# Mutating an antibody Fv against a PqqD family protein

The surface our binder covers is built mostly from helices, with adjoining loops and a little strand. It belongs to a PqqD family protein from an unclassified Raineyella, and our sequence may be just one domain of that protein.

Target sequence: MRYRWPDRIGHVIEGERVIVALLPDGAPKALDGAGAAIWQLAEDGTAEEIAVELGTAYGVAAEDLLPAVREFCAELVDRGFLETA

Starting antibody Fv: VH: EVQLQQSGPELVKPGASVKMSCKASGYSITSHLLHWNKQSHGKSLEWIGYIIPLLNVTGYNHKFKGKATLTVDKSSSTAYMDVRTLTSEDSAVYYCGRREYKGLSYWGQGTTLTVSS VL: DVLMTQTPLSLPVSLGDQASISCRSSQTLVNSNGKNNIEWYLQKPGQSPKLLIYKASNRHSGVPDRFSGSGSGTDFTLKISRVEAEDLGVYYCFQGLPTPWTFGGGTKLEIK

Predicted complex (target, then binder):
């Protein structure tokens, strides 16, 4: 399953946090730390690719992250901050 | 400001367990990787493990597996480390910290554990 | 486990001297994107470690430019061009991929 940002997504990067909103009227949502990293990596990618990149950044095996990355991405899709391709 | 405030010094007997705390302020404790390290007097640091609360992921140095347990209480913004079956070799300063992409940028002040018979 | 071997263990200097600290890893620290996963820390007495250098050569925010890191693969060096009193303490190299994360044994920078 490949993820992408919805066409109407807006975002602002403030240091290590990302504030996202569905334009024009969606309520903003702050993503921090691992959540911000996952959303940014999901601009165009699979959960497997995201887990590798996040694992490299944190020094953690991708296989230990993959179930949690899938679950978090599914939550973001459910909230409208990601789409499946 | 990001701060990590650790619990005070502990004096315990061999065979007991201890639970140390690390209270986070200035950020959401659930969104970042927390790490724990041990430093015996006059020696280098030894990584114990990490926890990523948002993802419900923990990892341990094999040397501490079964010895240390990492948890987070989201409601109090506090991370915990339990160390069991204490011996004199467990006497050390223990640090919690927050890992960034760029490295181990935030550290607590340390908790001194003394295991004495 | 990745072994991180630092030399020297103790480095006595006069203020204003150049200092050089070596760290050798038991395996390459180059990751898939070509970056060296090595960091340098300074720990002053009674304090937690402070990040100085990440990815072999990048200074952390607020670190003076007299600190520089270099090296690739398995051999890395931290240099201080002119030692100041605030630079005294124990320096550690560190690798953070793979697990377990490992530190070098430390190098004590002290006044002659």
């Amino acid at each position: 399953m490949r993820y992408r940002w919805p066409d109407r997504i807006g975002h602002v990067i403030e240091g290590e946090r990302v504030i996202v909103a569905l334009l024009p009227d969606g309520a903003p949502k702050a993503l921090d730390g691992a959540g911000a990293a996952i959303w940014q990596l999901a601009e165009d990618g699979t959960a497997e690719e995201i887990a590798v990149e996040l694992g490299t950044a944190y020094g953690v095996a991708a296989e230990d992250l993959l179930p949690a990355v899938r679950e978090f991405c599914a939550e973001l899709v459910d909230r409208g901050f990601l789409e499946t391709a | 400001e990001v701060q990590l405030q650790q619990s005070g010094p502990e004096l315990v007997k061999p065979g007991a367990s201890v639970k140390m705390s690390c209270k986070a302020s200035g950020y959401s404790i659930t969104s970042h990787l927390l790490h724990w390290n041990k430093q015996s007097h006059g020696k280098s640091l030894e990584w114990i493990g990490y926890i990523i609360p948002l993802l419900n992921v923990t990892g341990y140095n094999h040397k501490f597996k079964g010895k240390a347990t990492l948890t987070v209480d989201k409601s109090s913004s506090t991370a915990y480390m339990d160390v069991r079956t204490l011996t004199s070799e467990d006497s050390a300063v223990y640090y919690c910290g927050r890992r960034e992409y760029k490295g181990l940028s935030y550290w607590g002040q340390g908790t001194t554990l003394t295991v004495s018979s | 486990d990745v072994l991180m071997t630092q030399t020297p263990l103790s480095l006595p200097v006069s203020l204003g001297d150049q200092a050089s600290i070596s760290c050798r890893s038991s395996q390459t620290l180059v990751n898939s994107n070509g970056k060296n996963n090595i960091e340098w820390y300074l720990q002053k007495p009674g304090q937690s470690p402070k990040l100085l250098i990440y990815k072999a050569s990048n200074r952390h925010s607020g670190v003076p430019d007299r600190f520089s890191g270099s090296g690739s693969g398995t051999d890395f060096t931290l240099k201080i061009s002119r030692v100041e009193a605030e630079d005294l303490g124990v320096y550690y190299c560190f690798q953070g991929l793979p697990t377990p994360w490992t530190f070098g044994g430390g190098t004590k920078l002290e006044i002659k």

All structures and effects on binding here come from computer models, and none has been measured. Numbering runs sequentially along each chain, without an antibody numbering scheme. We compare each variant with the reference, the best design so far, and discard its mutations unless it takes over that role.

## Heavy-chain Y50D

Heavy-chain Y50, in CDR-H2, rests against target V60. Is binding enhanced by the Y50D variant?

Prediction: No, it is diminished.

The model finds no reliable pose, so we cannot read new contacts. Aspartate probably offers the valine too little nonpolar surface, and its charge may sit poorly near target D64.

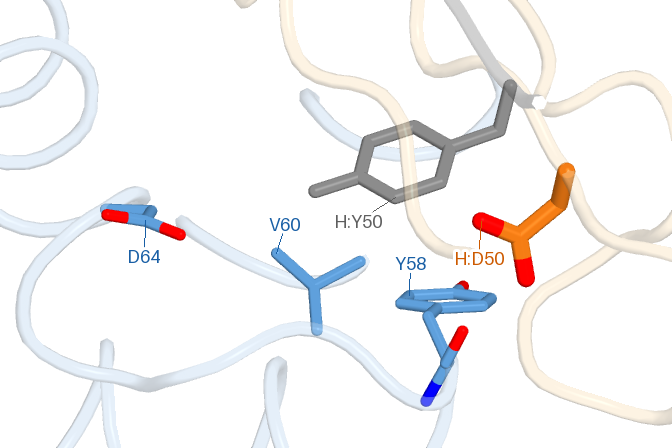
Heavy-chain Y50D with target Y58, V60 and D64, showing the old side chain in gray, the new one in orange and target residues in blue. Throughout, dashed lines are the polar contacts of just the one model drawn; only those that persist from model to model count as bonds in the text.

## Heavy-chain R99W

In CDR-H3, heavy-chain R99 lies against target Y58 and hydrogen-bonds to its backbone. Does R99W reduce the binder's hold?

Prediction: Yes, the hold is reduced.

The placement of the binder becomes uncertain. A rigid indole is unlikely to reproduce arginine's long reach to that backbone.

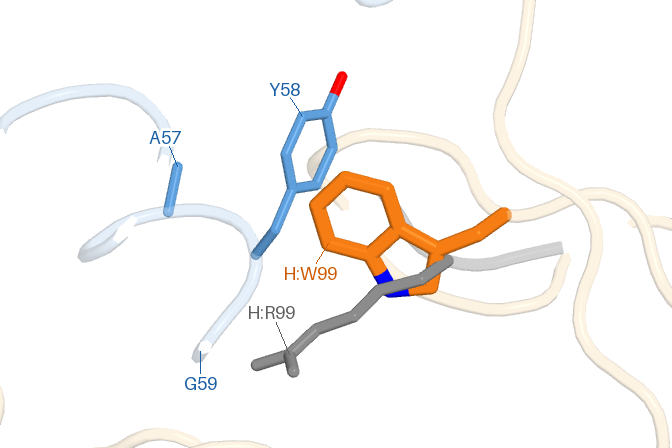
Heavy-chain R99W with target A57, Y58 and G59.

## Heavy-chain S31A

Heavy-chain S31, in CDR-H1, touches target D32 and makes a backbone-to-backbone hydrogen bond with target A34. Does S31A make the binder stick better?

Prediction: Yes, it improves binding, and this variant becomes the reference.

Alanine keeps both contacts, while heavy-chain R98 gains a salt bridge to target E16. Since the bond to A34 needs only backbone, the serine hydroxyl may have been shielded from water for little return.

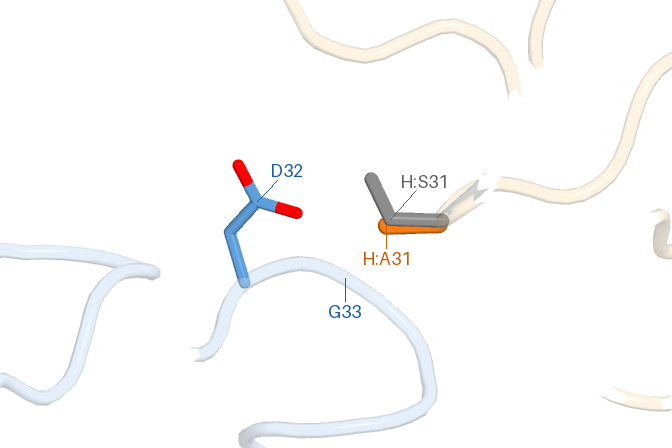
Heavy-chain S31A with target D32 and G33.

## Heavy-chain L55N

In the reference, heavy-chain L55 of CDR-H2 nestles against target I38 and A68. Is binding preserved in the L55N variant?

Prediction: No, it is greatly reduced.

No dependable pose emerges. Asparagine is close to leucine in size, but its amide needs hydrogen-bond partners, which these nonpolar side chains cannot supply.

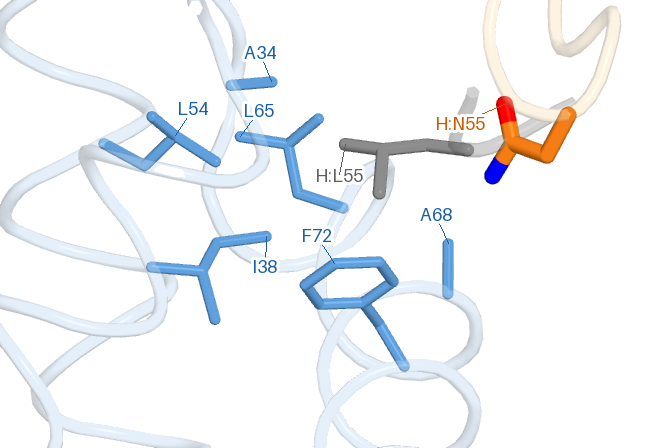
Heavy-chain L55N, overlaid on the reference pose, with target A34, I38, L54, L65, A68 and F72.

## Heavy-chain L54I/R99K

Heavy-chain L54, in CDR-H2, contacts target A34 and F72, while heavy-chain R99 meets both the side chain and the backbone of target Y58. Is binding enhanced by L54I/R99K?

Prediction: No, it is diminished.

Isoleucine keeps F72 but loses A34. Lysine still lies along Y58 but drops the hydrogen bond. Either loss could matter, and we cannot separate them here.

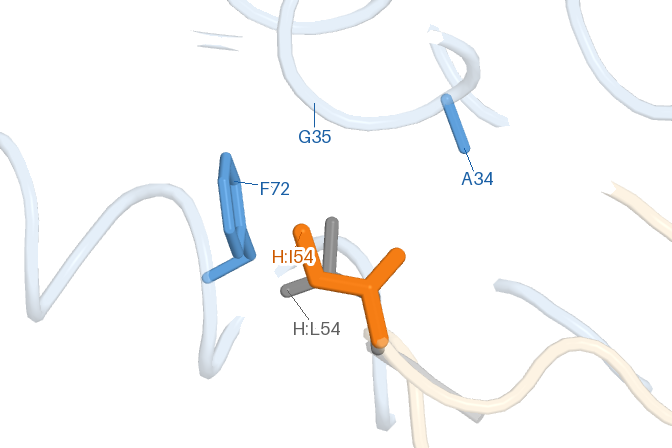
Heavy-chain L54I with target A34, G35 and F72.

## Heavy-chain I52V

Heavy-chain I52, also in CDR-H2, leans on target Y58. Does I52V loosen the hold?

Prediction: Yes, the hold is much weaker.

The model cannot settle on a pose. Valine is only one carbon smaller, so perhaps that carbon fills space beside Y58 or supports the loop. The contacts alone do not explain so large an effect.

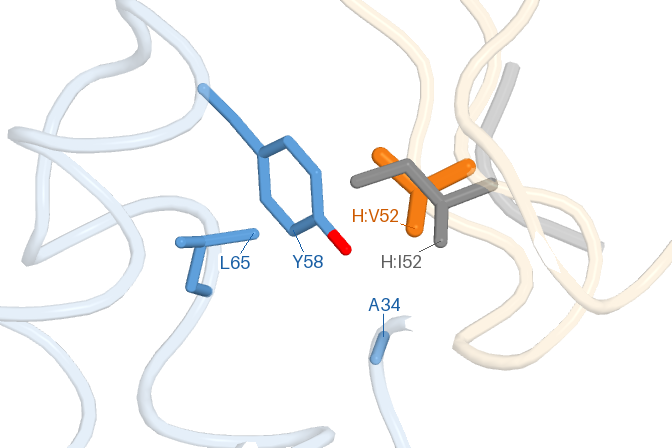
Heavy-chain I52V with target A34, Y58 and L65.

## Heavy-chain L55I

We return to heavy-chain L55 and its partners, target I38 and A68. Does L55I help the binder stick?

Prediction: No, it makes binding far worse.

There is no trustworthy pose to inspect. Isoleucine is as hydrophobic as leucine but branches nearer the backbone, which suggests that this site selects for shape too.

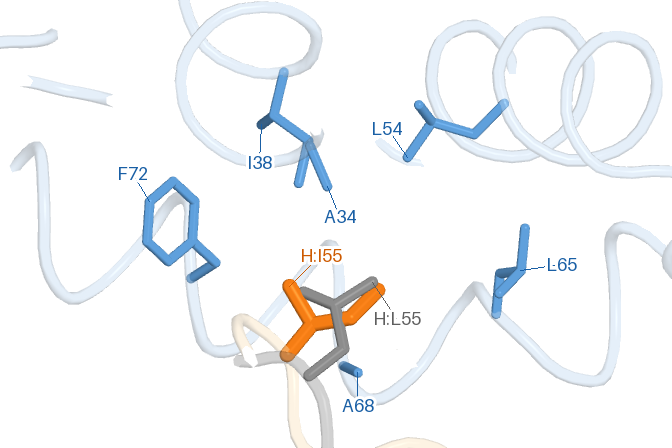
Heavy-chain L55I with target A34, I38, L54, L65, A68 and F72.

## Heavy-chain Y101F/light-chain S32R

Heavy-chain Y101, in CDR-H3, only grazes target A57, and light-chain S32, in CDR-L1, has no lasting target contact. Is binding preserved with Y101F/S32R?

Prediction: It is preserved and greatly improved, so both mutations enter the reference.

Phenylalanine settles against target A37, L54, A57 and Y58, and arginine reaches target V52. Heavy-chain L55 adds target F72, light-chain T99 meets target V60, and heavy-chain V57 loses target L65. Shedding the hydroxyl may let the ring enter a nonpolar hollow while arginine widens the interface, but the credit belongs to the pair.

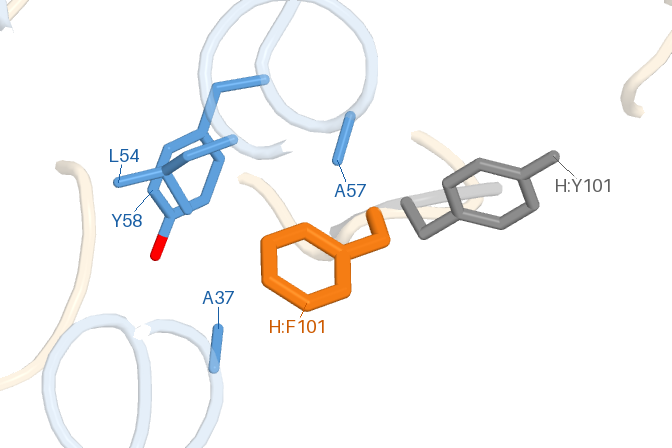
Heavy-chain Y101F with target A37, L54, A57 and Y58.

## Heavy-chain L55M

Heavy-chain L55 now touches target I38, A68 and F72. Is binding enhanced by L55M?

Prediction: No, it is sharply diminished.

Methionine keeps I38 and A68 and reaches target L54 and L65, but loses F72. Its flexible, unbranched chain probably fits less snugly despite the new neighbours. As with asparagine and isoleucine, leucine's particular shape seems to be missed.

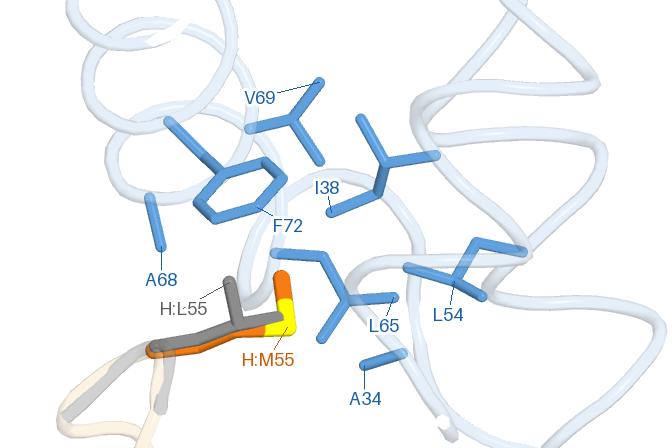
Heavy-chain L55M with target A34, I38, L54, L65, A68, V69 and F72.

## Heavy-chain E100D

Heavy-chain E100, in CDR-H3, sits near target E16, which is also negative. Does E100D weaken the hold?

Prediction: No, the hold becomes firmer, and we carry E100D forward.

Aspartate only brushes target A57 and Y58. Heavy-chain H32 gives up target D32 for hydrogen bonds to target E16 and Y58, heavy-chain F101 adds target G33, and heavy-chain I52 loses Y58. The shorter side chain probably eases repulsion and frees E16 to pair with the histidine.

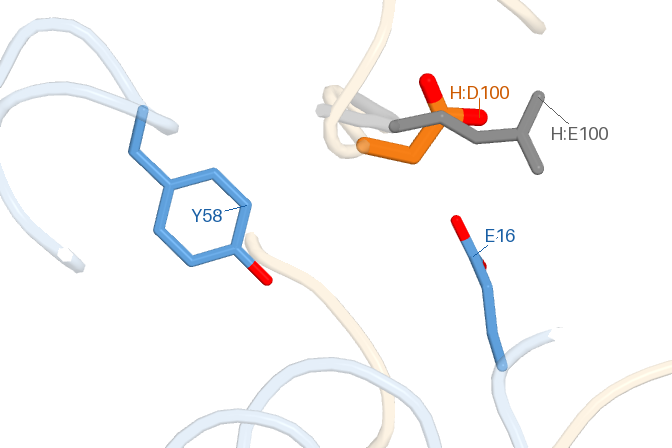
Heavy-chain E100D with target E16 and Y58.

## Heavy-chain F101Y/light-chain W101N

Heavy-chain F101 is surrounded by target G33, A37, L54, A57 and Y58. Light-chain W101, in CDR-L3, rests on target G59 and hydrogen-bonds to its backbone. Does F101Y/W101N make the binder stick better?

Prediction: No, binding is far worse.

The pose becomes unreliable. Tyrosine may force a hydroxyl into nonpolar surroundings, and asparagine may be too short to reach G59. We cannot assign the loss to either alone.

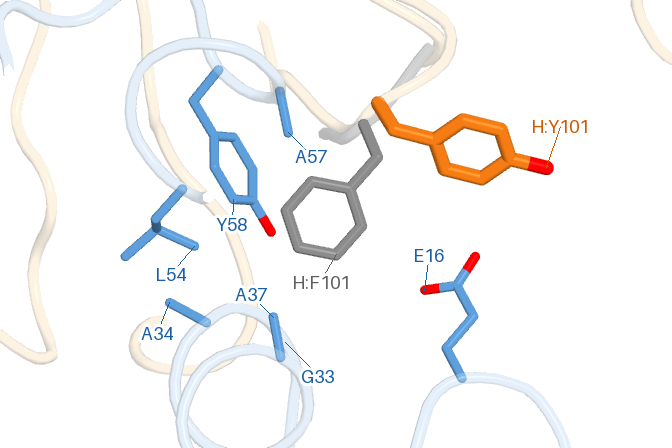
Heavy-chain F101Y with target E16, G33, A34, A37, L54, A57 and Y58.

## Heavy-chain L33F

Heavy-chain L33, in CDR-H1, sits against target Y58. Is binding preserved in the L33F variant?

Prediction: No, it falls steeply.

The model yields no convincing arrangement. Aromatic rings can pair well, but several binder residues already gather around Y58, so there is probably no room for a bulkier one.

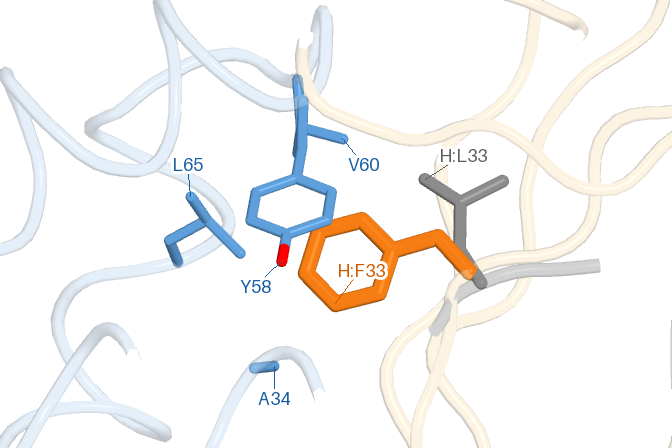
Heavy-chain L33F with target A34, Y58, V60 and L65.

## Light-chain R32Q/N33Y

Light-chain R32 now contacts target V52 and T56 and forms a salt bridge with target E53. Its neighbour, light-chain N33, skims E53 and T56. Is binding enhanced by R32Q/N33Y?

Prediction: No, it is essentially unaltered, and the reference stands.

Glutamine hydrogen-bonds to T56, while tyrosine lies against both residues and hydrogen-bonds to E53. These contacts may offset the lost salt bridge, suggesting that this edge accepts more than one polar arrangement.

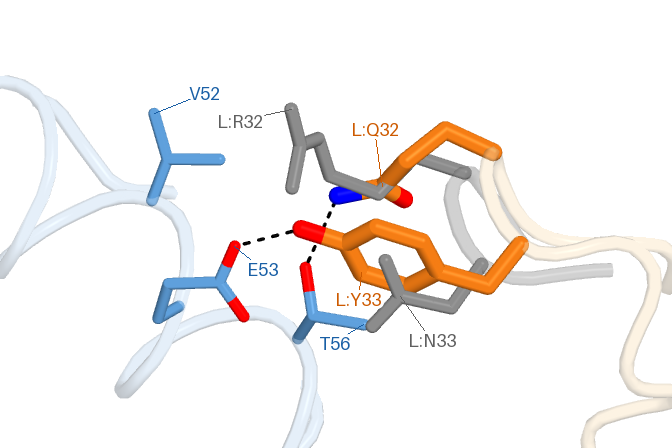
Light-chain R32Q/N33Y with target V52, E53 and T56.

## Light-chain N31Q

Light-chain N31, in CDR-L1, touches target T56. Does N31Q reduce the hold?

Prediction: No, the hold is about the same, and we keep asparagine.

The longer amide hydrogen-bonds to the backbone of T56. That bond may simply replace one with water, leaving little net gain.

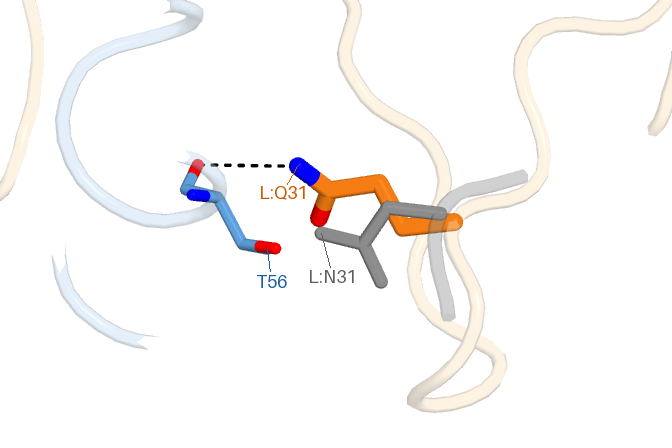
Light-chain N31Q with target T56.

## Heavy-chain F101R

Consider heavy-chain F101 by itself, among target G33, A37, L54, A57 and Y58. Does F101R improve the binder's grip?

Prediction: No, it makes binding much worse.

Arginine retains only A57. A charged, flexible side chain is presumably a poor filling for this hollow, even with target E16 nearby. This single mutation supports a major role for the ring.

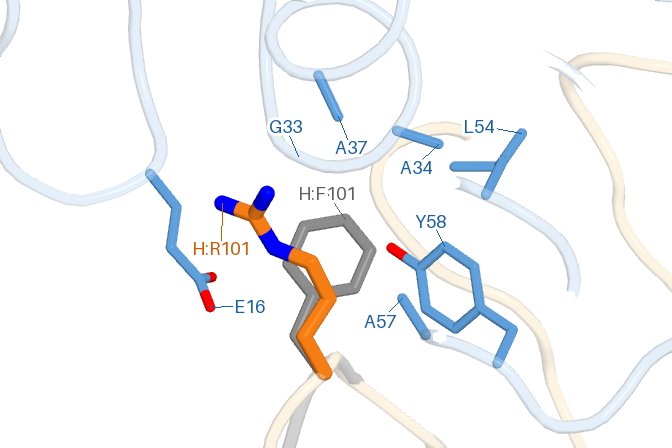
Heavy-chain F101R with target E16, G33, A34, A37, L54, A57 and Y58.

## Heavy-chain Y50V/light-chain G96Y

Heavy-chain Y50 covers target V60, while light-chain G96, in CDR-L3, makes only glancing contact with target Y58 and G59. Is binding preserved with Y50V/G96Y?

Prediction: No, it is greatly reduced.

The model cannot place the binder reliably. Valine, like aspartate earlier, removes the broad ring from V60, and tyrosine may crowd the space glycine leaves open. Either or both could be responsible.

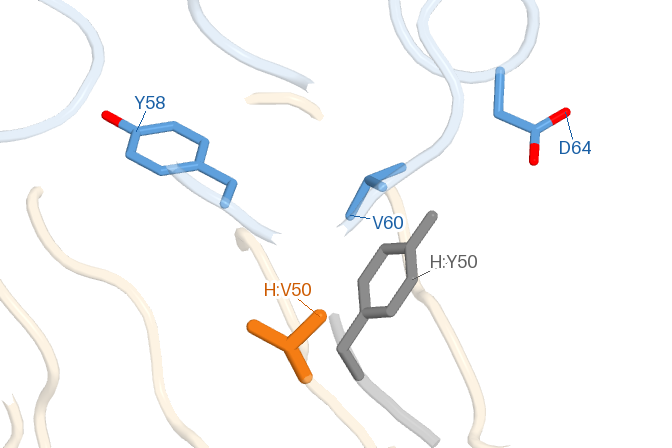
Heavy-chain Y50V with target Y58, V60 and D64.

## Heavy-chain A31N

Heavy-chain A31 touches target D32 and shares a backbone hydrogen bond with target A34. Is binding enhanced by A31N?

Prediction: No, it is diminished.

Both contacts survive, but heavy-chain H32 loses its bonds to target E16 and Y58, and heavy-chain F101 loses target G33. Heavy-chain I52 regains Y58, light-chain T99 regains target V60, and heavy-chain R98 bridges to E16. That bridge also accompanied S31A, so it is a poor guide to the outcome. With alanine ahead of both serine and asparagine, this position seems to prefer a small nonpolar side chain.

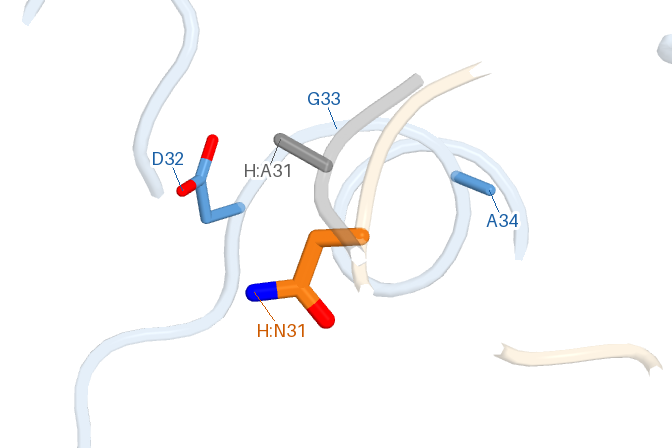
Heavy-chain A31N with target D32, G33 and A34.

## The resulting design

The best design carries heavy-chain S31A/E100D/Y101F and light-chain S32R. It is predicted to bind far better than the starting Fv, and its interface is modelled with confidence.

Its sequence: VH: EVQLQQSGPELVKPGASVKMSCKASGYSITAHLLHWNKQSHGKSLEWIGYIIPLLNVTGYNHKFKGKATLTVDKSSSTAYMDVRTLTSEDSAVYYCGRRDFKGLSYWGQGTTLTVSS VL: DVLMTQTPLSLPVSLGDQASISCRSSQTLVNRNGKNNIEWYLQKPGQSPKLLIYKASNRHSGVPDRFSGSGSGTDFTLKISRVEAEDLGVYYCFQGLPTPWTFGGGTKLEIK

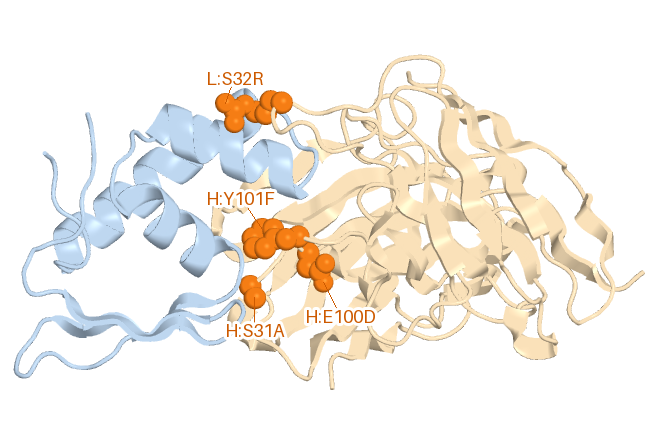
The whole complex, with the target in pale blue, the binder in pale orange and the side chains that differ from the start as orange spheres.

## What this target wants from a binder

The predictions favor closely fitted nonpolar side chains at the centre. Heavy-chain F101 fills the hollow formed by target G33, A37, L54, A57 and Y58. Heavy-chain L54 and L55 cover target A34, A68 and F72, and at position 55 even similar residues fare much worse than leucine. Heavy-chain L33 suits target Y58, and heavy-chain Y50 suits target V60. Heavy-chain I52 is also worth keeping, although it ends with no steady target contact.

Around this core, the models favor hydrogen bonds to the target backbone, from heavy-chain R99 to Y58, light-chain W101 to G59 and the backbone of a small heavy-chain A31 to A34. Near target E16, they prefer aspartate to glutamate at heavy-chain 100, with heavy-chain H32 as the target's partner. Light-chain positions 31 to 33 appear more forgiving, accepting several polar side chains beside target E53 and T56.

The predictions argue against charged or polar groups in the nonpolar sites, extra bulk beside target Y58 and long acidic side chains near target E16. They also warn against assuming that a conservative mutation is safe in CDR-H2.